# Substitutions in a minibinder against a phage tail protein

A leucine in a loop of this phage tail protein offers a large nonpolar side chain at a site made mostly of smaller residues. An 89-residue helical minibinder is modeled against that site. All structures here are computed, so every effect on binding is a prediction rather than a measurement.

Target sequence: MAAKNETLINGVQLTASAVALYTSPVNGAGTRVVAFTATNSSAGTETYTLHVVPSGGSADSTNVLVKAKSLITNEDDEPVAIINHLIPPGGTISVLASTTLTIAVRASGIEFT

Starting binder: DELLRVIDEIIRELGGKDKDDAGFFRDIKAFVEKSRDSEKARQALKIFEINAKRMWRAHPKLKDLFRRFYELFIERYGLEPKDDLFNNN

Predicted complex (target, then binder):
Amino acid sequence: MAAKNETLINGVQLTASAVALYTSPVNGAGTRVVAFTATNSSAGTETYTLHVVPSGGSADSTNVLVKAKSLITNEDDEPVAIINHLIPPGGTISVLASTTLTIAVRASGIEFT
Amino acid sequence: DELLRVIDEIIRELGGKDKDDAGFFRDIKAFVEKSRDSEKARQALKIFEINAKRMWRAHPKLKDLFRRFYELFIERYGLEPKDDLFNNN
């Protein structure tokens, strides 16, 4: 089994829809999330919602890790719920914000093959 | 406005089949209607680029519409395209 340090999400501004920002390789053995940061650089209070979605699944209440967590202007967050979380092969990190292009996310981790 | 018409057609074709992807294009439509900010446009386009191959593999009939959206969006905001985004694998 090989392990590769990887940028999983390379600085992305969120939309208000739960689309995938990272997919663990389907041919691999999964991905461990090492770091995840959400930062609100907008002028108002916004929320973000974070899912780890299984392969072939959809973002829903069974796979939410952070639900509508408020960040004020210039606040960042490192949600403990995703740190060391395993993303199964073909699974996704899916994230959304209350307002499009207000919250940026970045993630890094280890891809196993 | 050709970009908005293409976005509307994509939303229409996705709406009942993939509500999260349709929601993304609704968010993009609202951005296009309100903003000329090229830095924010680059950020919105990153999400499309991350999902483009998944979207067109799930909706192969829409591949030409997705390509047209990408070309028009890049042209509108003066963005640099990602190489080989629409290559088949």

The leucine is the target's Leu101, which meets the binder's Phe31, Lys40 and Ala44. Binder helix 2 follows the target loop from Thr15 to Ala18, while helix 3 reaches target residues Gly11 to Leu14, Ala20 and the strand residue Leu21.

## Candidate 1: Asp20Leu/Asn51Trp

Binder Asp20, in helix 2, rests against the target's Ala18, and Asn51, in helix 3, hydrogen-bonds to the backbone of target Ala20. With both replaced, predicted affinity falls below that of the starting design. No reliable binding arrangement emerges, perhaps because tryptophan cannot reproduce the small amide's bond, though either substitution could be responsible.

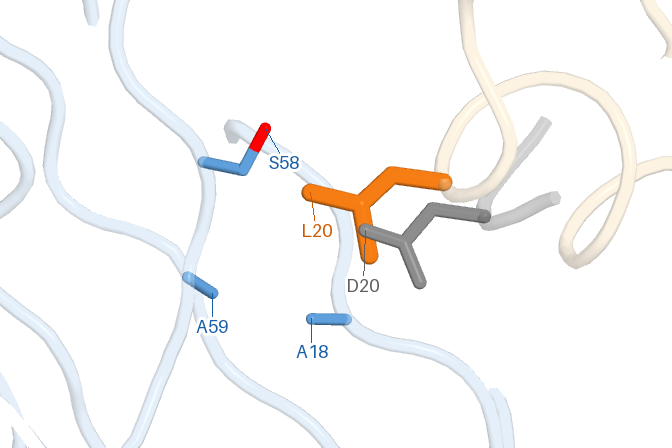
Asp20Leu near target Ala18, Ser58 and Ala59, with the old side chain gray, the new one orange and target residues blue. In every panel, a dashed line is a polar contact in that particular model; the text follows the consensus of the predictions, so the two can differ.

## Candidate 2: Asp20Asn/Asp21Tyr

Two acidic side chains leave helix 2: Asp20, against target Ala18, and Asp21, which grazes target Val19. The predicted effect is positive, and this becomes the best design so far. Asn20 keeps the Ala18 contact and Tyr21 lies against Val19, although binder Ala44 loosens from Leu101. Covering valine with an aromatic ring plausibly helps, as may removing charge.

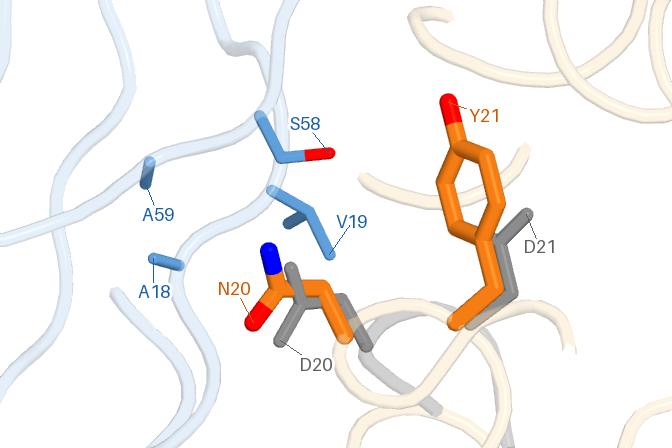
Asp20Asn/Asp21Tyr beside target Ala18 and Val19.

## Candidate 3: Lys46Glu/Arg54Trp

In helix 3, Lys46 hydrogen-bonds to the target backbone at Asn10 and Gly11 and touches Val12, while Arg54 bonds to target Thr23. Replacing them is predicted to destabilize the complex greatly, and the binder's placement becomes uncertain. Glutamate cannot donate hydrogen bonds as lysine does, but tryptophan's bulk may also matter.

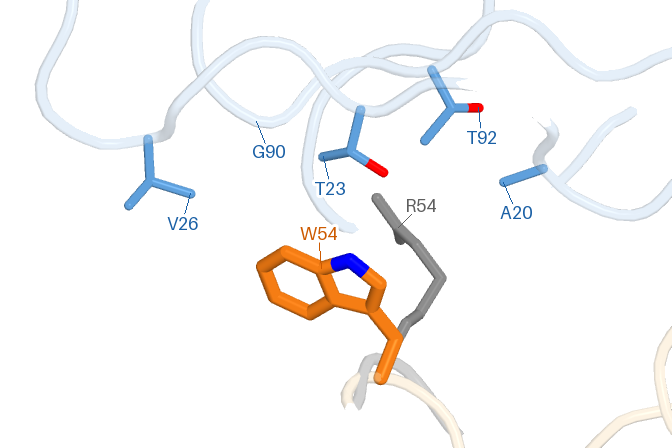
Arg54Trp near target Ala20, Thr23 and Thr92.

## Candidate 4: Asp27Tyr/Asn51Trp

Asp27, in helix 2, hydrogen-bonds to target Ser17 and the backbone of Ala16 and Ser17; binder Asn51 bonds to the Ala20 backbone. Predicted affinity falls sharply. The model yields no dependable complex, suggesting that large rings fit poorly where short polar groups meet the target's main chain.

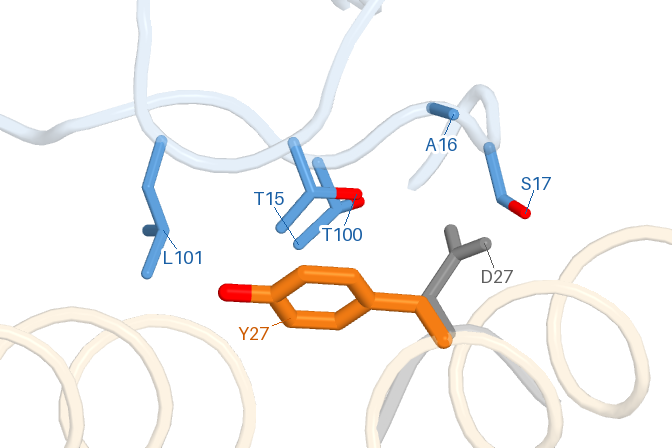
Asp27Tyr, laid onto the earlier design's pose, near target Thr15, Ala16 and Ser17.

## Candidate 5: Gly23Ser

Gly23, in helix 2, makes a backbone hydrogen bond to target Ser17. Predicted affinity is essentially unchanged, so glycine stays. Serine retains that bond and adds another to Ser17, while binder Ile47 loses contact with target Leu14. The added bond may only repay the cost of displacing water.

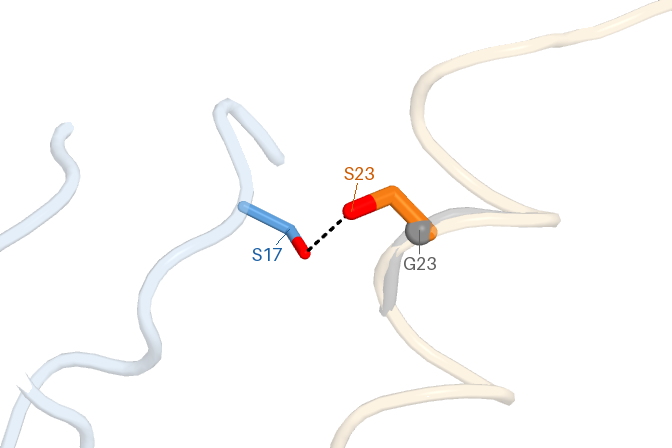
Gly23Ser beside target Ser17.

## Candidate 6: Ile50Tyr

Ile50, in helix 3, makes a nonpolar contact with target Leu21. The predicted effect of tyrosine is strongly negative. No trustworthy docking remains, possibly because the long, rigid ring cannot occupy a space suited to isoleucine.

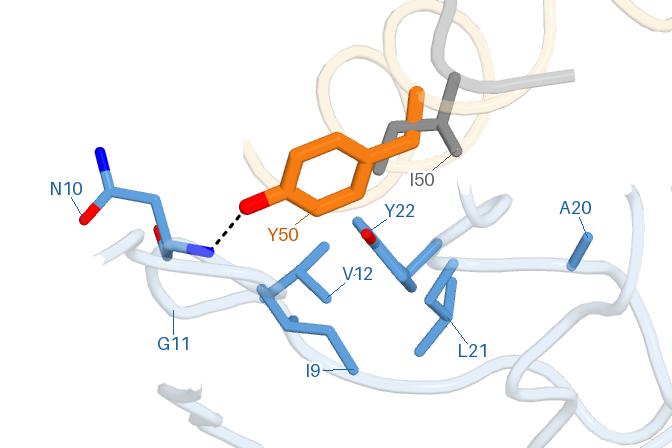
Ile50Tyr near target Val12, Leu21 and Tyr22.

## Candidate 7: Phe31Leu/Ala41Gly

Phe31, in helix 2, leans on target Leu101, whereas Ala41, in helix 3, has no persistent target contact. The pair is predicted to stabilize the complex and is carried forward. Neither new residue touches the target consistently, so the contacts do not explain the gain.

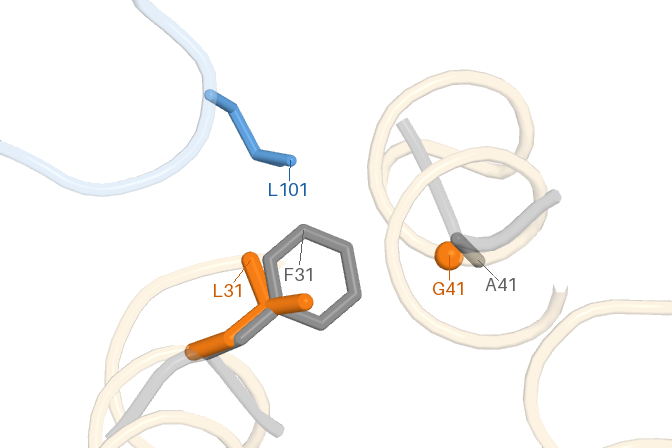
Phe31Leu/Ala41Gly with target Leu101.

## Candidate 8: Gly23Gln/Ala44Ser

Binder Gly23 bonds through its backbone to target Ser17, and Ala44, in helix 3, brushes target Leu101. A large fall in predicted affinity follows. Gln23 lies against Ser17 without the backbone bond, and Ser44 makes no lasting contact. Since serine is tolerated at position 23, glutamine may be too large, although Ser44 could contribute.

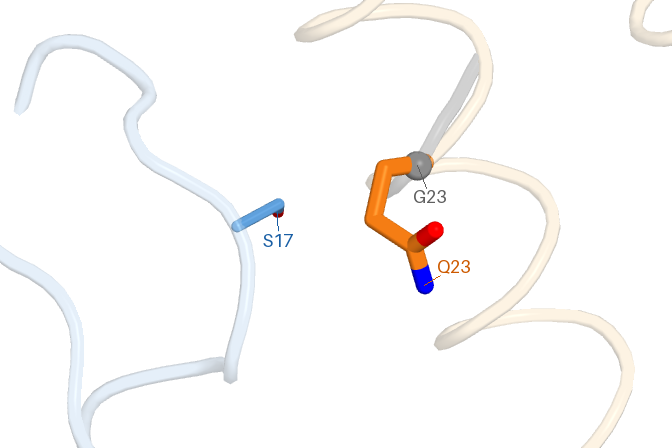
Gly23Gln beside target Ser17.

## Candidate 9: Lys40Leu/Gln43Phe

On helix 3, Lys40 lies against target Leu101 and Gln43 against target Gln13. These substitutions are predicted to destabilize the complex severely. Both contacts persist and Phe43 also reaches Leu101, but binder Ile47 loses target Leu14. The added nonpolar contact may come at the price of shifting the helix.

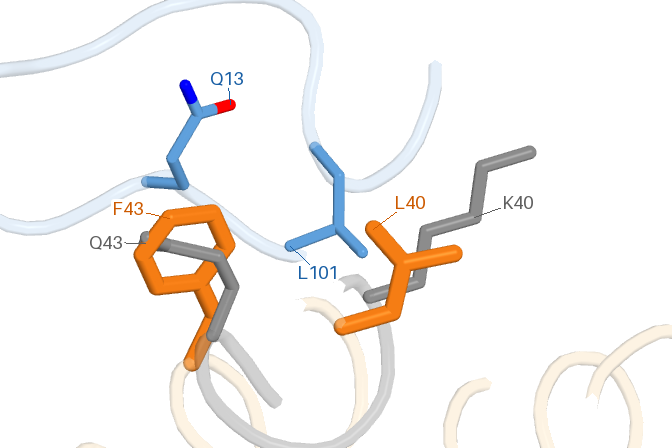
Lys40Leu/Gln43Phe with target Gln13 and Leu101.

## Candidate 10: Gln43His

Binder Gln43, the partner of target Gln13, now changes alone. Predicted affinity falls steeply. His43 hardly reaches Gln13, and farther along the helix Ile47 loses target Leu14 and Arg54 its bond to target Thr23. A ring here seems to seat helix 3 less well than flexible glutamine.

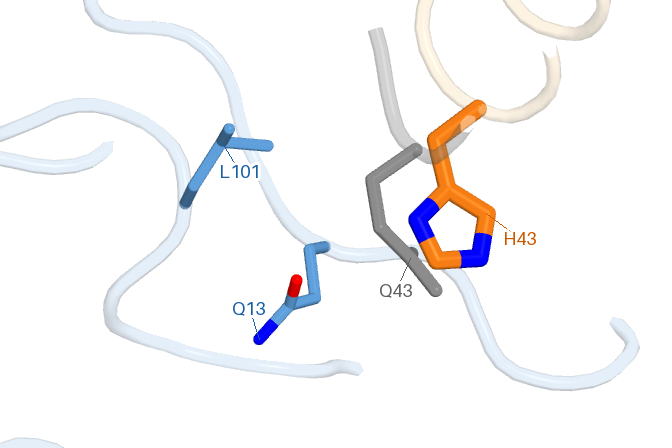
Gln43His with target Gln13 and Leu101.

## Candidate 11: Tyr21Thr/Arg54Asp

Binder Tyr21 covers target Val19, and Arg54 hydrogen-bonds to target Thr23. The predicted effect is negative. Thr21 has no stable contact and Asp54 only skims Thr23, so both side chains are probably too short to preserve those interactions.

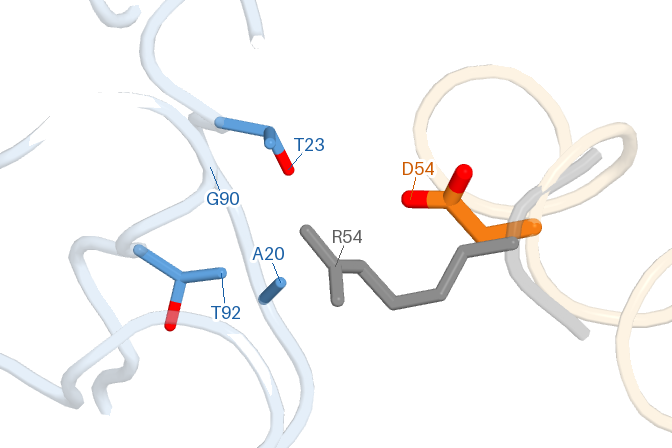
Arg54Asp near target Ala20, Thr23 and Thr92.

## Candidate 12: Tyr21Glu/Asp27Ser/Lys40Phe

The binder's Tyr21, Asp27 and Lys40 meet the target's Val19, Thr15 to Ser17, and Leu101, respectively. Predicted affinity falls far below that of the best design so far. Glu21 leaves Val19, Ser27 trades its Ser17 bonds for one to target Thr100, and Phe40 stays on Leu101. Binder Gly23 and Arg54 also lose their hydrogen bonds, while Asn20 gains one to Ser17, suggesting a broadly shifted interface.

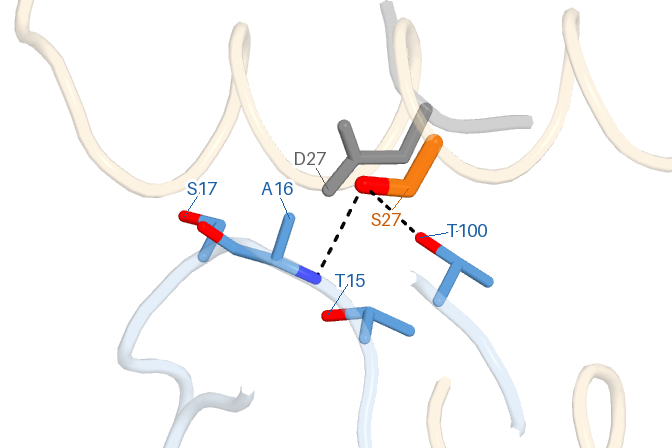
Asp27Ser among target Thr15, Ala16, Ser17 and Thr100.

## Candidate 13: Phe24Glu/Lys40Val

Phe24, in helix 2, spans target Thr15 and Val19 and bonds through its backbone to Ser17; binder Lys40 touches Leu101. The predicted effect is large and negative. Glu24 keeps those contacts and adds a bond to Thr15, but Val40 scarcely reaches Leu101, and binder Tyr21 and Arg54 lose their hold on Val19 and Thr23. Burying a charge beside valine may be part of the cost.

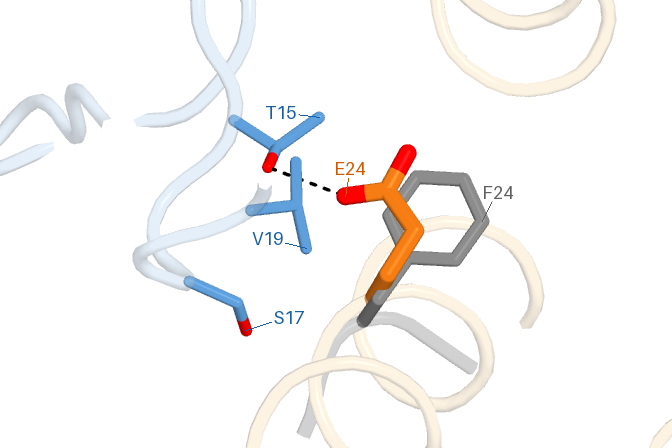
Phe24Glu beside target Thr15, Ser17 and Val19.

## Candidate 14: Asn20Asp/Gln43Met/Ala44Ser

Binder Asn20 contacts target Ala18, Gln43 contacts target Gln13, and Ala44 grazes Leu101. Together the substitutions are predicted to destabilize the complex. These contacts all survive and Met43 adds one with Leu101, which leaves the loss unexplained.

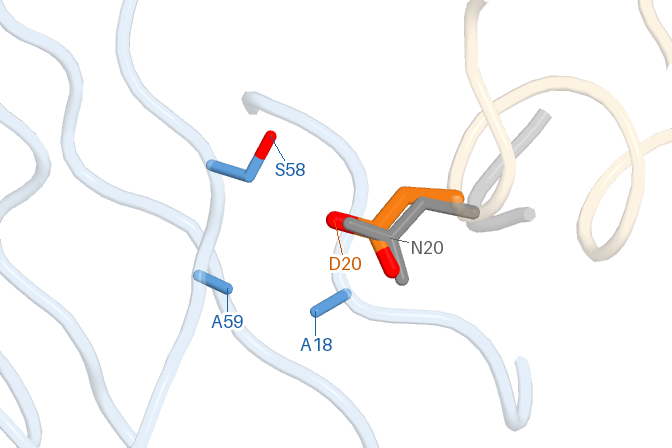
Asn20Asp near target Ala18, Ser58 and Ala59.

## Candidate 15: Ile47Val

Ile47, in helix 3, sits among target Val12, Leu14 and Leu21. Predicted affinity rises, and valine is kept. Val47 contacts target Thr15 instead, while binder Ile50 gains target Val12 and Asn51 gains target Val19. Removing one carbon probably lets neighboring residues settle closer.

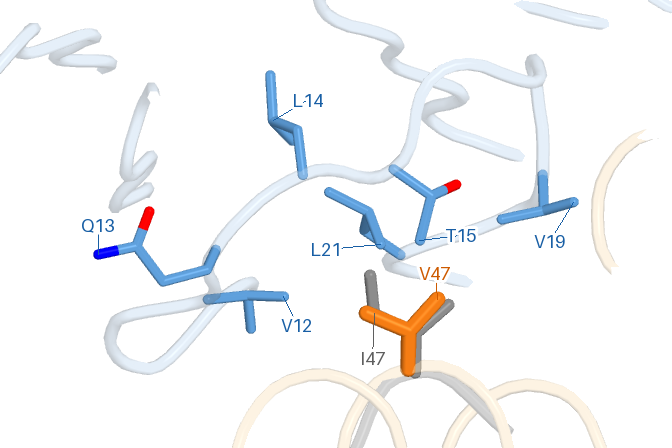
Ile47Val among target Val12, Leu14, Thr15 and Leu21.

## Candidate 16: Ala44Leu/Arg54Leu/Arg67Glu

Binder Ala44 brushes target Leu101, Arg54 bonds to target Thr23, and Arg67, in helix 4, has no regular target contact. The predicted effect is positive, and all three substitutions are retained. Leu44 rests against Leu101, Leu54 lightly touches target Ala20, Thr23 and Thr92, and Glu67 stays out of the interface. Binder Val47 gains Leu21 as Ile50 loses Val12. The pairing of Leu44 with Leu101 is a plausible cause, but no candidate isolates it.

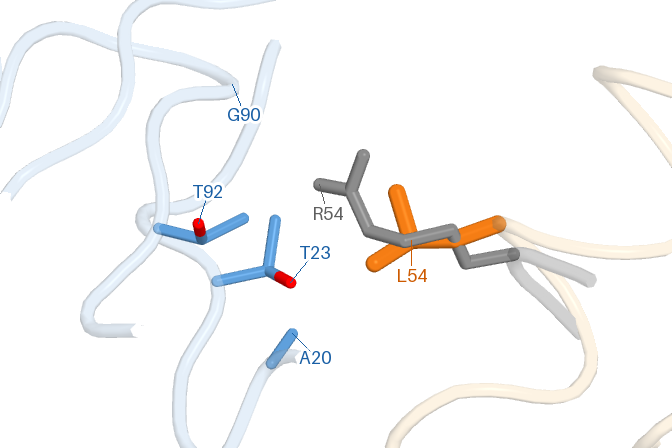
Arg54Leu near target Ala20, Thr23 and Thr92.

## What the target wants from a binder

Candidate 16 is the best design overall, with predicted affinity far above that of the start. It carries Asp20Asn/Asp21Tyr/Phe31Leu/Ala41Gly/Ala44Leu/Ile47Val/Arg54Leu/Arg67Glu, and its interface is modeled with confidence.

Final binder: DELLRVIDEIIRELGGKDKNYAGFFRDIKALVEKSRDSEKGRQLLKVFEINAKLMWRAHPKLKDLFERFYELFIERYGLEPKDDLFNNN

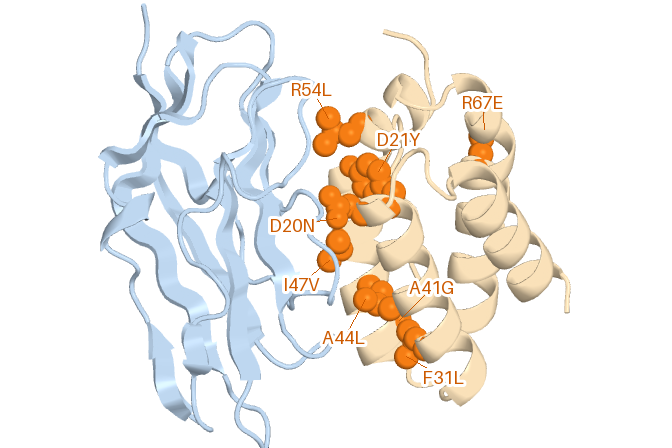
The final complex, with the target pale blue, the binder pale orange and side chains that differ from the start as orange spheres.

On binder helix 2, the predictions favor a close fit to the target loop from Thr15 to Val19. That means aromatic rings at 21 and 24 over Val19, asparagine at 20, glycine or serine at 23, and aspartate at 27 to bond with the loop's backbone.

On helix 3, they favor aliphatic side chains of suitable size: leucine at 44 for target Leu101, with valine at 47 and isoleucine at 50 for target Leu21. Around these, Gln43 meets target Gln13, while Lys46 and Asn51 hydrogen-bond to the target backbone.

The predictions argue against rings at binder positions 43 and 50. Less certainly, since the substitutions come in combinations, they also disfavor rings at 27 and 51, a long side chain at 23, and acidic residues at 21, 24 and 46.